# Fitting a nanobody to the helices and loops of a DUF4242 protein

A phenylalanine, set between a glycine and a proline in a loop just past a helix, is the landmark of this site on a bacterial DUF4242 domain-containing protein. Around it are leucine and isoleucine side chains and helical stretches carrying lysine, arginine and aspartate. The binder is a nanobody (VHH). Every structure and every effect on binding described here is predicted by computation, not measured.

Target sequence: MPRYLIERDLPGAANLTTEDLAKIARTSNDAVASLGVPYTWVTSYVAGDKIYCVHEAQDAETIREHARRGGFPCTLVAEVTNEFGPQTADLMPAR

Starting nanobody: EVQLVESGGGVVQPGGSLRLSCAASGFTFSDYIMSWVRQAPGKGPEWVSSIQPVIGYALYADSVKGRFTISRDNSKNTLYLQMNSLRPEDTALYYCARDKFGPDIDYLDYSSQGTLVTVSS

Backbone model:
Amino acid sequence: MPRYLIERDLPGAANLTTEDLAKIARTSNDAVASLGVPYTWVTSYVAGDKIYCVHEAQDAETIREHARRGGFPCTLVAEVTNEFGPQTADLMPAR
Amino acid sequence: EVQLVESGGGVVQPGGSLRLSCAASGFTFSDYIMSWVRQAPGKGPEWVSSIQPVIGYALYADSVKGRFTISRDNSKNTLYLQMNSLRPEDTALYYCARDKFGPDIDYLDYSSQGTLVTVSS
């Protein structure tokens, strides 16, 4: 199932308390359950005035419907086509 | 014991403005998405706007974007709708609703009785 990175512009996001985040998470989980299709909320990061989310869904429209139901900003929805990290260098074997 | 009581309706000329208010009681207002819905004469209900309780993000129907502004004051348990640049087609019974999910009126669980907004010369 495709993975998506979502950018959410939210002024003041850095000030969200743990209690606020728990309420947001409840709303997100309820929205996920309501969709009636396969959907996974993987994780979210609060960074400055933004929230970056990683979700898996059939298509970007499903990502945007989740955002509409939860009342979440949805500034950018991008399909993750590749992932890499420090260990990816190991795919270049010594010659 | 959930109660939603709206006010601020009336008659206004095209291009005018009104501000609707909705006082909530009997539940934890700050936990719920709140919505405005309208029903024009002879039509079914139409979702107008919703606002998220924690982050305050607002959604609008395309027909009202740029003219209407939803807001909430969680300390006063009150929901607002500022309606500017009103048109005759905005004439409807407006009511506020407690909502599980934003734009889908099928998920409203409680609603107010409504306040009439008439936009007429």

Numbering runs sequentially along each chain and follows no antibody scheme. In the starting model, the binder's Ile55 and Tyr57 both rest against target Phe72, while its Gln52 meets target Gly71. Binder Val54 lies on the helix bearing target Lys23, which forms a salt bridge with binder Asp31. In CDR3, binder Phe101, Gly102 and Pro103 cover the region around target Arg68 and Arg69.

Each mutant is compared with the parent sequence, meaning the best design up to that point.

## CDR1 and the end of the target helix

Changing binder Ile33 to Met is predicted to stabilize the complex greatly. The isoleucine only grazes target Arg69 and Gly70, and the methionine brushes these two and Gly71 as well. Binder Leu59 also comes to rest on target Gly71. A longer, unbranched side chain may adapt better to the end of the helix, although such light contacts hardly account for the size of the gain. Met33 becomes part of the parent sequence.

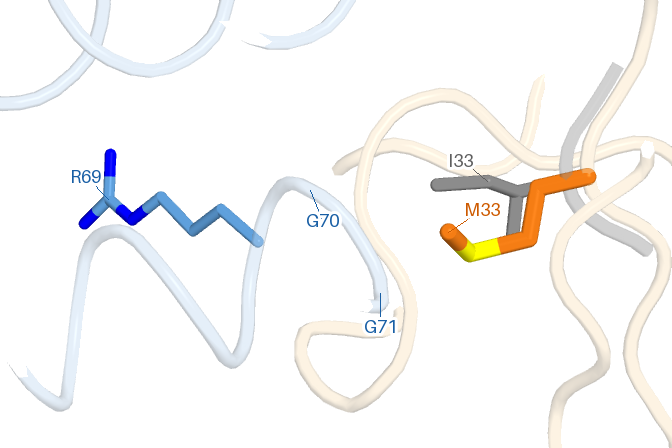
Binder Ile33 to Met, with the old side chain in gray, the new one in orange, and target Arg69, Gly70 and Gly71 in blue. The close-ups each come from a single predicted structure, whose polar contacts are dashed; only those that persist from model to model count as bonds in the text.

Nearby, binder Ser30 to Asp leaves the predicted stability about where it was. Neither residue keeps a steady contact with the target, so the added negative charge appears to have no partner. The parent sequence retains Ser30.

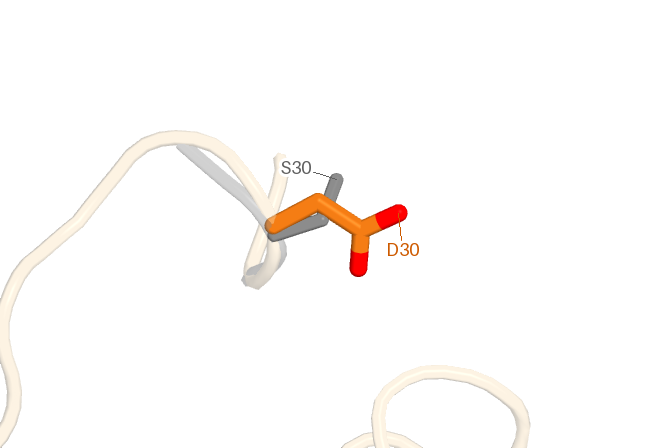
Binder Ser30 to Asp, with no target residue near enough to draw.

## CDR2 against the Phe72 loop

The substitution of binder Tyr57 to Ile is predicted to destabilize the complex severely. Tyrosine lies against target Phe72 and Pro73, whereas the mutant cannot be placed on the target with confidence. Aromatic rings pack well against both phenylalanine and proline, and a branched aliphatic group is probably a poor replacement for that broad, flat surface. Tyr57 stays.

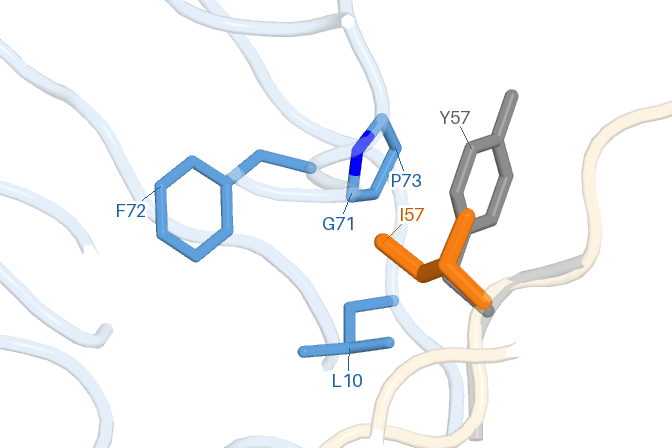
Binder Tyr57 to Ile, overlaid on the parent's pose beside target Leu10, Gly71, Phe72 and Pro73.

Shortening binder Gln52 to Asn is predicted to be roughly neutral. Glutamine hydrogen bonds to the backbone of target Gly70 and leans on Gly71. Asparagine does both and adds a hydrogen bond to the Gly71 backbone, while binder Met33 settles onto target Gly70 and binder Tyr57 onto target Gly71. Glycines leave their backbone accessible, and either amide seems able to use it. The extra contacts bring no clear advantage, so Gln52 is kept.

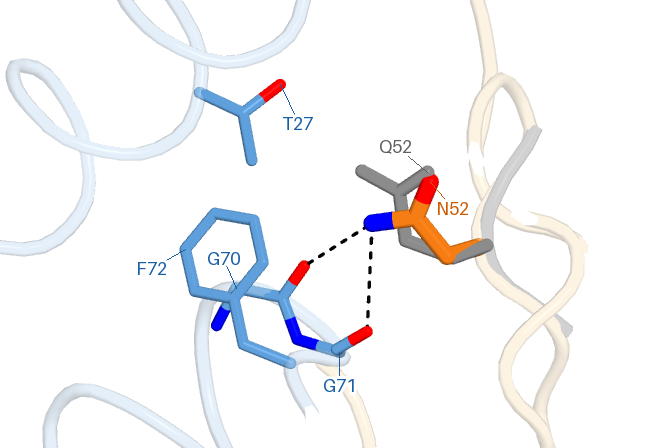
Binder Gln52 to Asn, with target Thr27, Gly70, Gly71 and Phe72.

With binder Tyr57 to Lys, the prediction is a large destabilization. The tyrosine's packing against target Phe72 and Pro73 gives way to a model with no dependable binding position. Lysine has length, but it offers a thin, flexible chain and a positive charge to a nonpolar patch, which is a likely mismatch. The mutant is dropped.

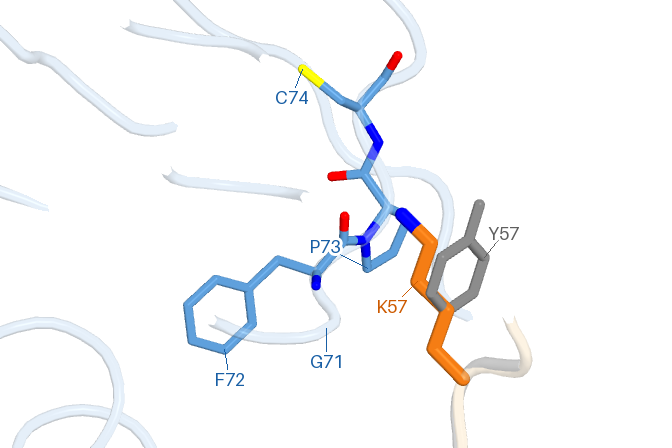
Binder Tyr57 to Lys, superimposed on the parent's pose with target Gly71, Phe72, Pro73 and Cys74.

Binder Tyr57 to Val is also predicted to destabilize the complex strongly. The mutant's placement is too uncertain to read new contacts from it. Valine is nonpolar but much smaller than tyrosine, and it presumably cannot cover target Phe72 and Pro73 together as the ring does. The parent sequence is unchanged.

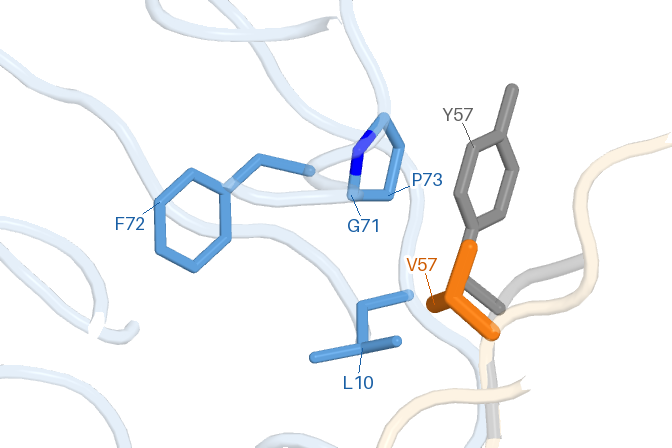
Binder Tyr57 to Val, near target Leu10, Gly71, Phe72 and Pro73.

## The aspartates of CDR3

Changing binder Asp106 to Leu has no appreciable effect on predicted stability. Trading a charge for a hydrophobic group is a big chemical change, but neither side chain engages the target consistently, so the leucine apparently finds nothing there to bury itself against. Asp106 remains.

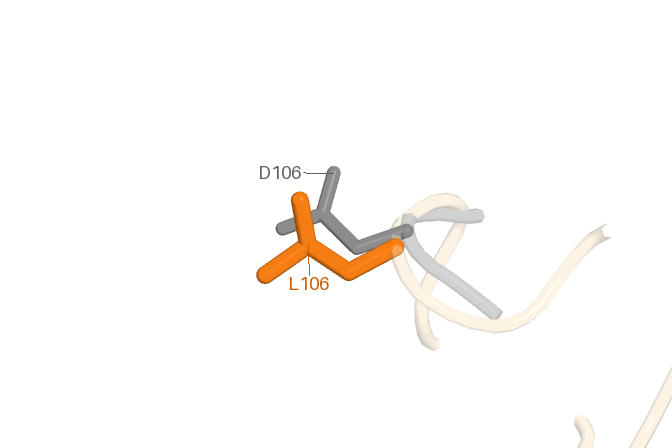
Binder Asp106 to Leu, with no target residue within drawing range.

The mutant with binder Asp104 to Gly is predicted to stabilize the complex. Contacts do not explain this, since neither residue has a lasting one with the target. The position directly follows binder Phe101, Gly102 and Pro103, so one possibility is that glycine's backbone freedom helps that segment settle. Removing the charge could also matter. Gly104 is carried forward with Met33.

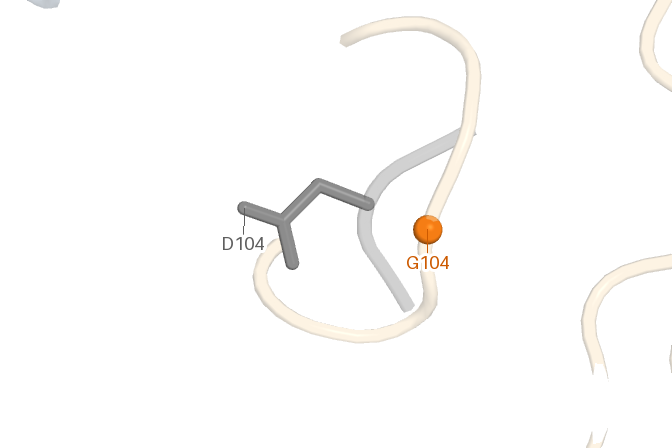
Binder Asp104 to Gly, with no target residue close enough to appear.

## CDR2 and its flank, from the Lys23 helix to Arg68

Enlarging binder Val54 to Phe is predicted to destabilize the complex sharply. Valine fits against target Asp20, Lys23 and Ile24 on one face of a helix, and phenylalanine keeps Lys23 and Ile24 but loses Asp20. Binder Ile55 also comes off target Phe72, and binder Leu59 loses the contact it makes with target Arg68 in the current parent. These wider losses suggest that the ring is too bulky and shifts the whole loop. Val54 is retained.

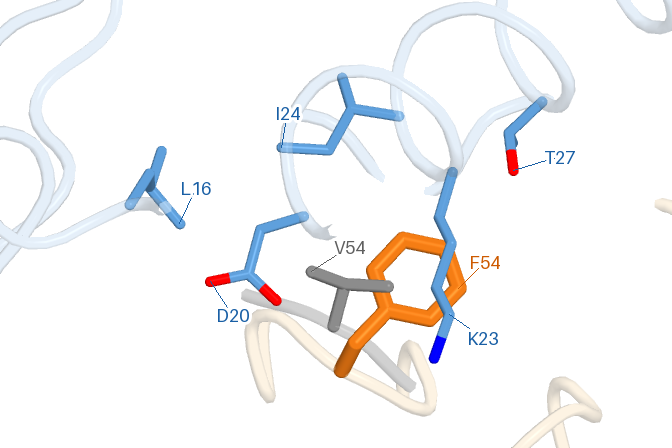
Binder Val54 to Phe, among target Leu16, Asp20, Lys23, Ile24 and Thr27.

For binder Tyr57 to Asn, the computed result is a much less stable complex. In this parent the ring spans target Gly71, Phe72 and Pro73, and with asparagine no reliable arrangement emerges. A short polar amide likely lacks both the reach and the nonpolar area to cover that loop. The tyrosine stays in place.

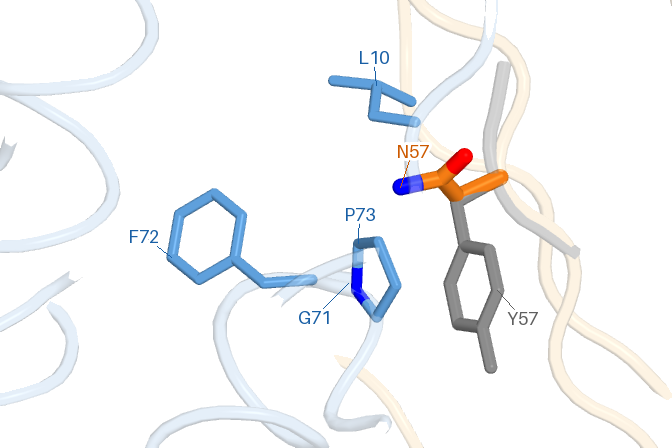
Binder Tyr57 to Asn, laid over the parent's pose with target Leu10, Gly71, Phe72 and Pro73.

Switching binder Leu59 to Gln is predicted to stabilize the complex. Leucine simply rests against target Arg68, while glutamine forms a hydrogen bond to that residue's backbone. Carbonyl groups near the end of a helix often lack partners within it, so an amide may suit this spot better than a hydrocarbon does. Gln59 joins Met33 and Gly104 in the parent sequence.

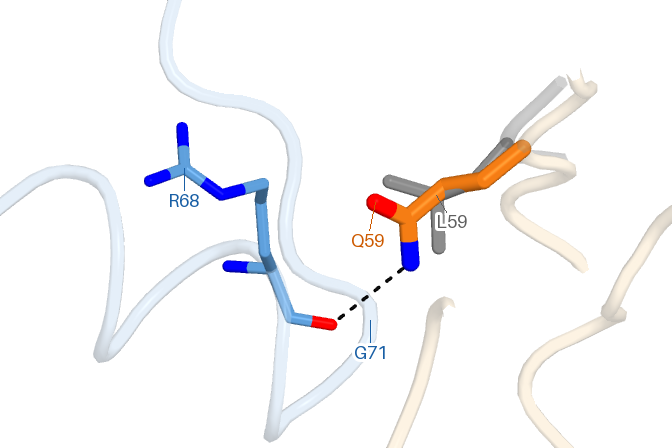
Binder Leu59 to Gln, next to target Arg68 and Gly71.

On this updated parent, binder Tyr57 to Ile is predicted to be heavily destabilizing. This time the mutant's contacts can be read: isoleucine touches target Leu10 and Pro73 but gives up the tyrosine's contacts with Gly71 and Phe72. Binder Pro103 also parts from target Arg68. A new hydrophobic contact evidently does not repay the lost coverage of the loop, and the substitution is not kept.

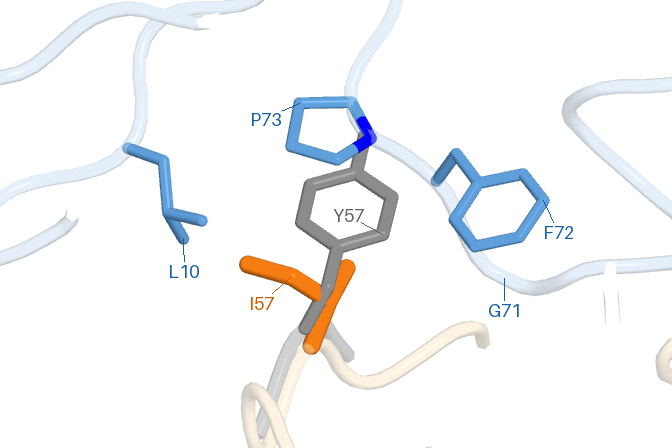
Binder Tyr57 to Ile, shown with target Leu10, Gly71, Phe72 and Pro73.

Binder Tyr57 to Val, in the same background, brings a large predicted destabilization. Where tyrosine covers target Gly71, Phe72 and Pro73, valine reaches only Pro73. This supports the idea that hydrophobicity is not enough here without the size and shape to span the loop. The parent sequence keeps Tyr57.

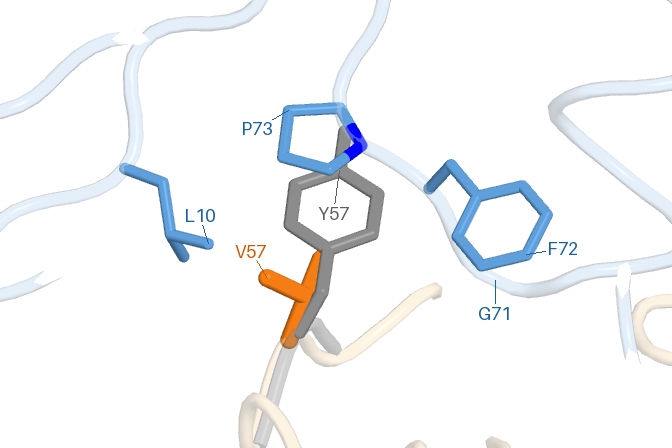
Binder Tyr57 to Val, with target Leu10 and the Gly71, Phe72 and Pro73 segment.

The change of binder Gln52 to Ile is predicted to destabilize the complex by a wide margin. Glutamine bonds to the backbone of target Gly70 and sits against Gly71, but the mutant has no trustworthy docked position. Isoleucine's side chain cannot hydrogen bond, and since asparagine is tolerated, loss of the amide is a plausible cause. The branched shape may contribute too. Gln52 remains.

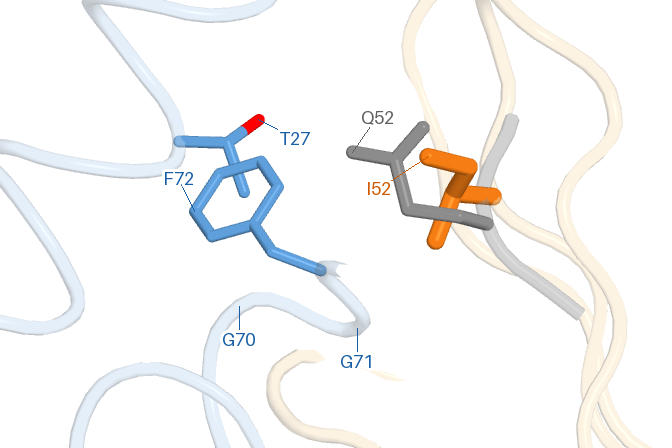
Binder Gln52 to Ile, beside target Thr27, Gly70, Gly71 and Phe72.

Taking binder Val54 to Tyr destabilizes the modelled complex. Tyrosine holds on to target Lys23 alone, losing valine's contacts with Asp20 and Ile24, and binder Gln52 no longer bonds to the backbone of target Gly70. As with phenylalanine, a large ring seems to fit poorly against this helix and to disturb its neighbors. The mutant is set aside.

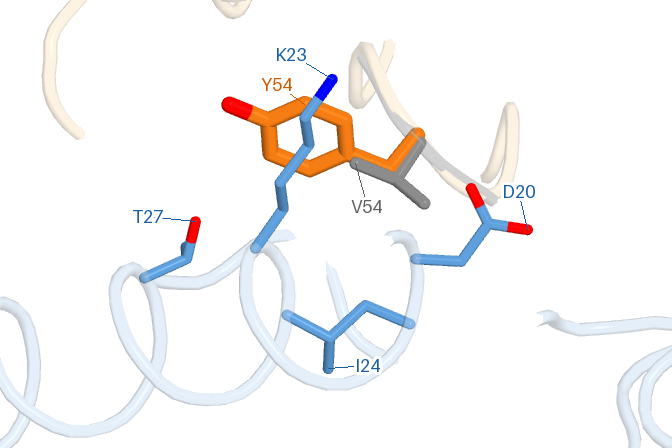
Binder Val54 to Tyr, facing target Asp20, Lys23, Ile24 and Thr27.

At the adjacent position, binder Ile55 to Tyr is predicted to destabilize the complex greatly. Isoleucine nestles among target Leu10, Ile24 and Phe72. Tyrosine keeps Leu10 and Ile24, exchanges Phe72 for Pro73, and hydrogen bonds to the backbone of target Gly71. Meanwhile, the bond from binder Gln52 to target Gly70 disappears. The larger residue probably gains its hydrogen bond at the expense of a better overall fit, and Ile55 is kept.

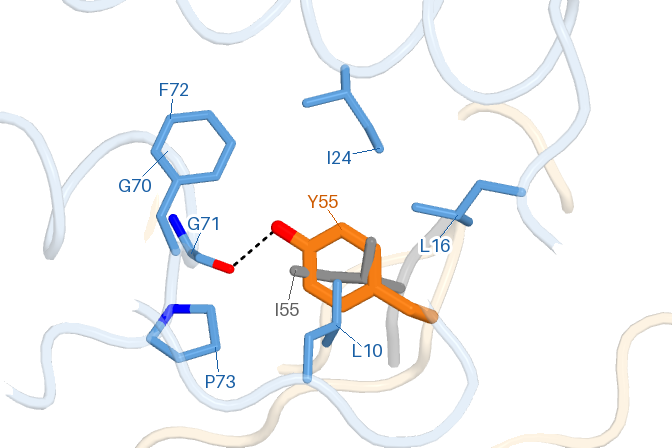
Binder Ile55 to Tyr, surrounded by target Leu10, Leu16, Ile24 and Gly70 through Pro73.

Binder Tyr57 to Phe is predicted neither to stabilize nor to destabilize the complex noticeably. Phenylalanine covers target Gly71, Phe72 and Pro73 just as tyrosine does. Because only the hydroxyl is removed, this mutant points to the ring as the useful part of the residue. With no gain, the parent sequence stands.

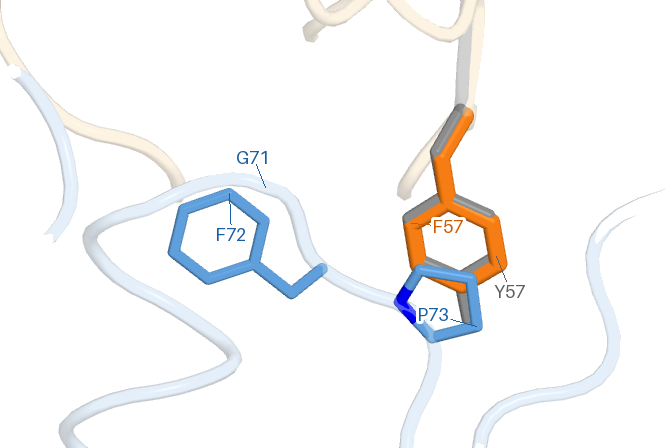
Binder Tyr57 to Phe, against target Gly71, Phe72 and Pro73.

Extending binder Val54 to Ile makes essentially no difference to predicted stability. Both residues contact target Asp20, Lys23 and Ile24. The site apparently accepts an extra carbon on a similarly branched side chain without rewarding it, so Val54 stays.

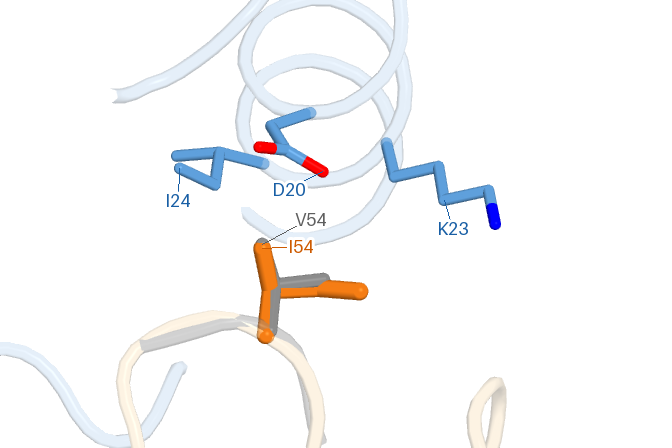
Binder Val54 to Ile, alongside target Asp20, Lys23 and Ile24.

The substitution of binder Tyr57 to Gly is predicted to destabilize the complex severely. No side chain remains to cover target Gly71, Phe72 and Pro73, and the nanobody's position on the target becomes uncertain. Added backbone flexibility may play a part, but the missing ring is the simplest explanation across all the mutants at this position. Tyr57 is retained.

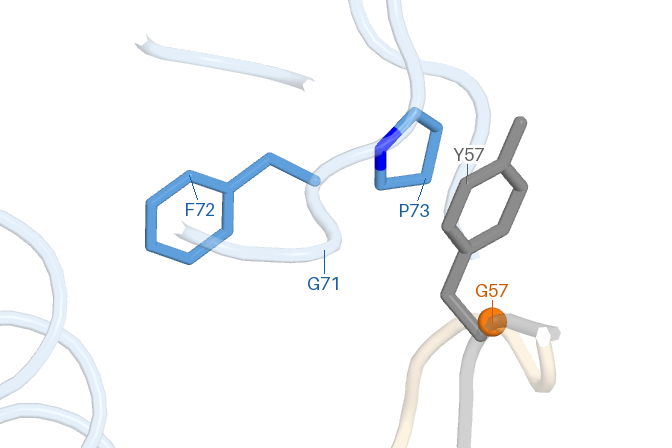
Binder Tyr57 to Gly, with target Gly71, Phe72 and Pro73.

## The interface as a whole

The best design combines Ile33 to Met, Asp104 to Gly and Leu59 to Gln. Its complex is predicted to be far more stable than the starting one, and its interface is modelled with confidence.

Final nanobody: EVQLVESGGGVVQPGGSLRLSCAASGFTFSDYMMSWVRQAPGKGPEWVSSIQPVIGYAQYADSVKGRFTISRDNSKNTLYLQMNSLRPEDTALYYCARDKFGPGIDYLDYSSQGTLVTVSS

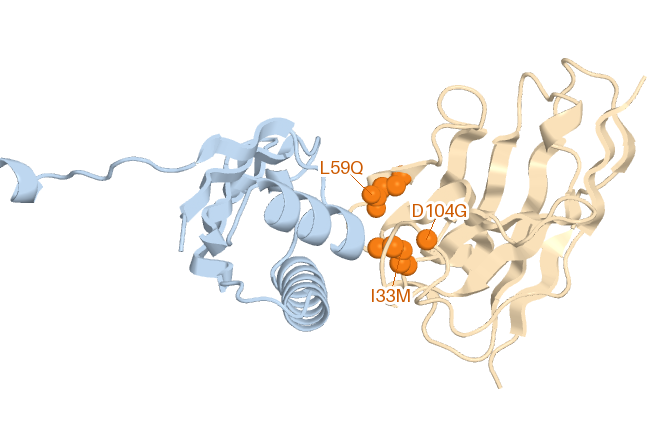
The whole final complex, with the target in pale blue, the binder in pale orange, and the side chains that differ from the start as orange spheres.

The predictions favor a binder that surrounds target Phe72 with closely fitted nonpolar groups. Binder position 57 needs an aromatic ring, either Tyr or Phe, across target Gly71, Phe72 and Pro73. Isoleucine suits binder position 55, between target Leu10, Ile24 and Phe72, and a compact Val or Ile suits position 54, against the target's Lys23 helix.

Where the target exposes its backbone, the models prefer amides: Gln or Asn at binder position 52 for target Gly70, and Gln at position 59 for target Arg68. They also favor binder Met33 and Gly104, for reasons the contacts leave unclear.

The rest of the modelled interface is not tested by substitution. It includes the salt bridge from binder Asp31 to target Lys23 and the packing of binder Phe101 against target Asp30, Ala31, Ser34 and Arg69. Binder Pro103 rests on target Arg68, and binder Gly102 and Tyr107 hydrogen bond to target Arg69.

The predictions argue against nonaromatic residues at binder position 57, aromatic rings at 54, tyrosine at 55, and replacing the amide at 52 with isoleucine. On this target, they favor preserving the fit around Phe72 and the hydrogen bond to Gly70 over adding a contact that disturbs either.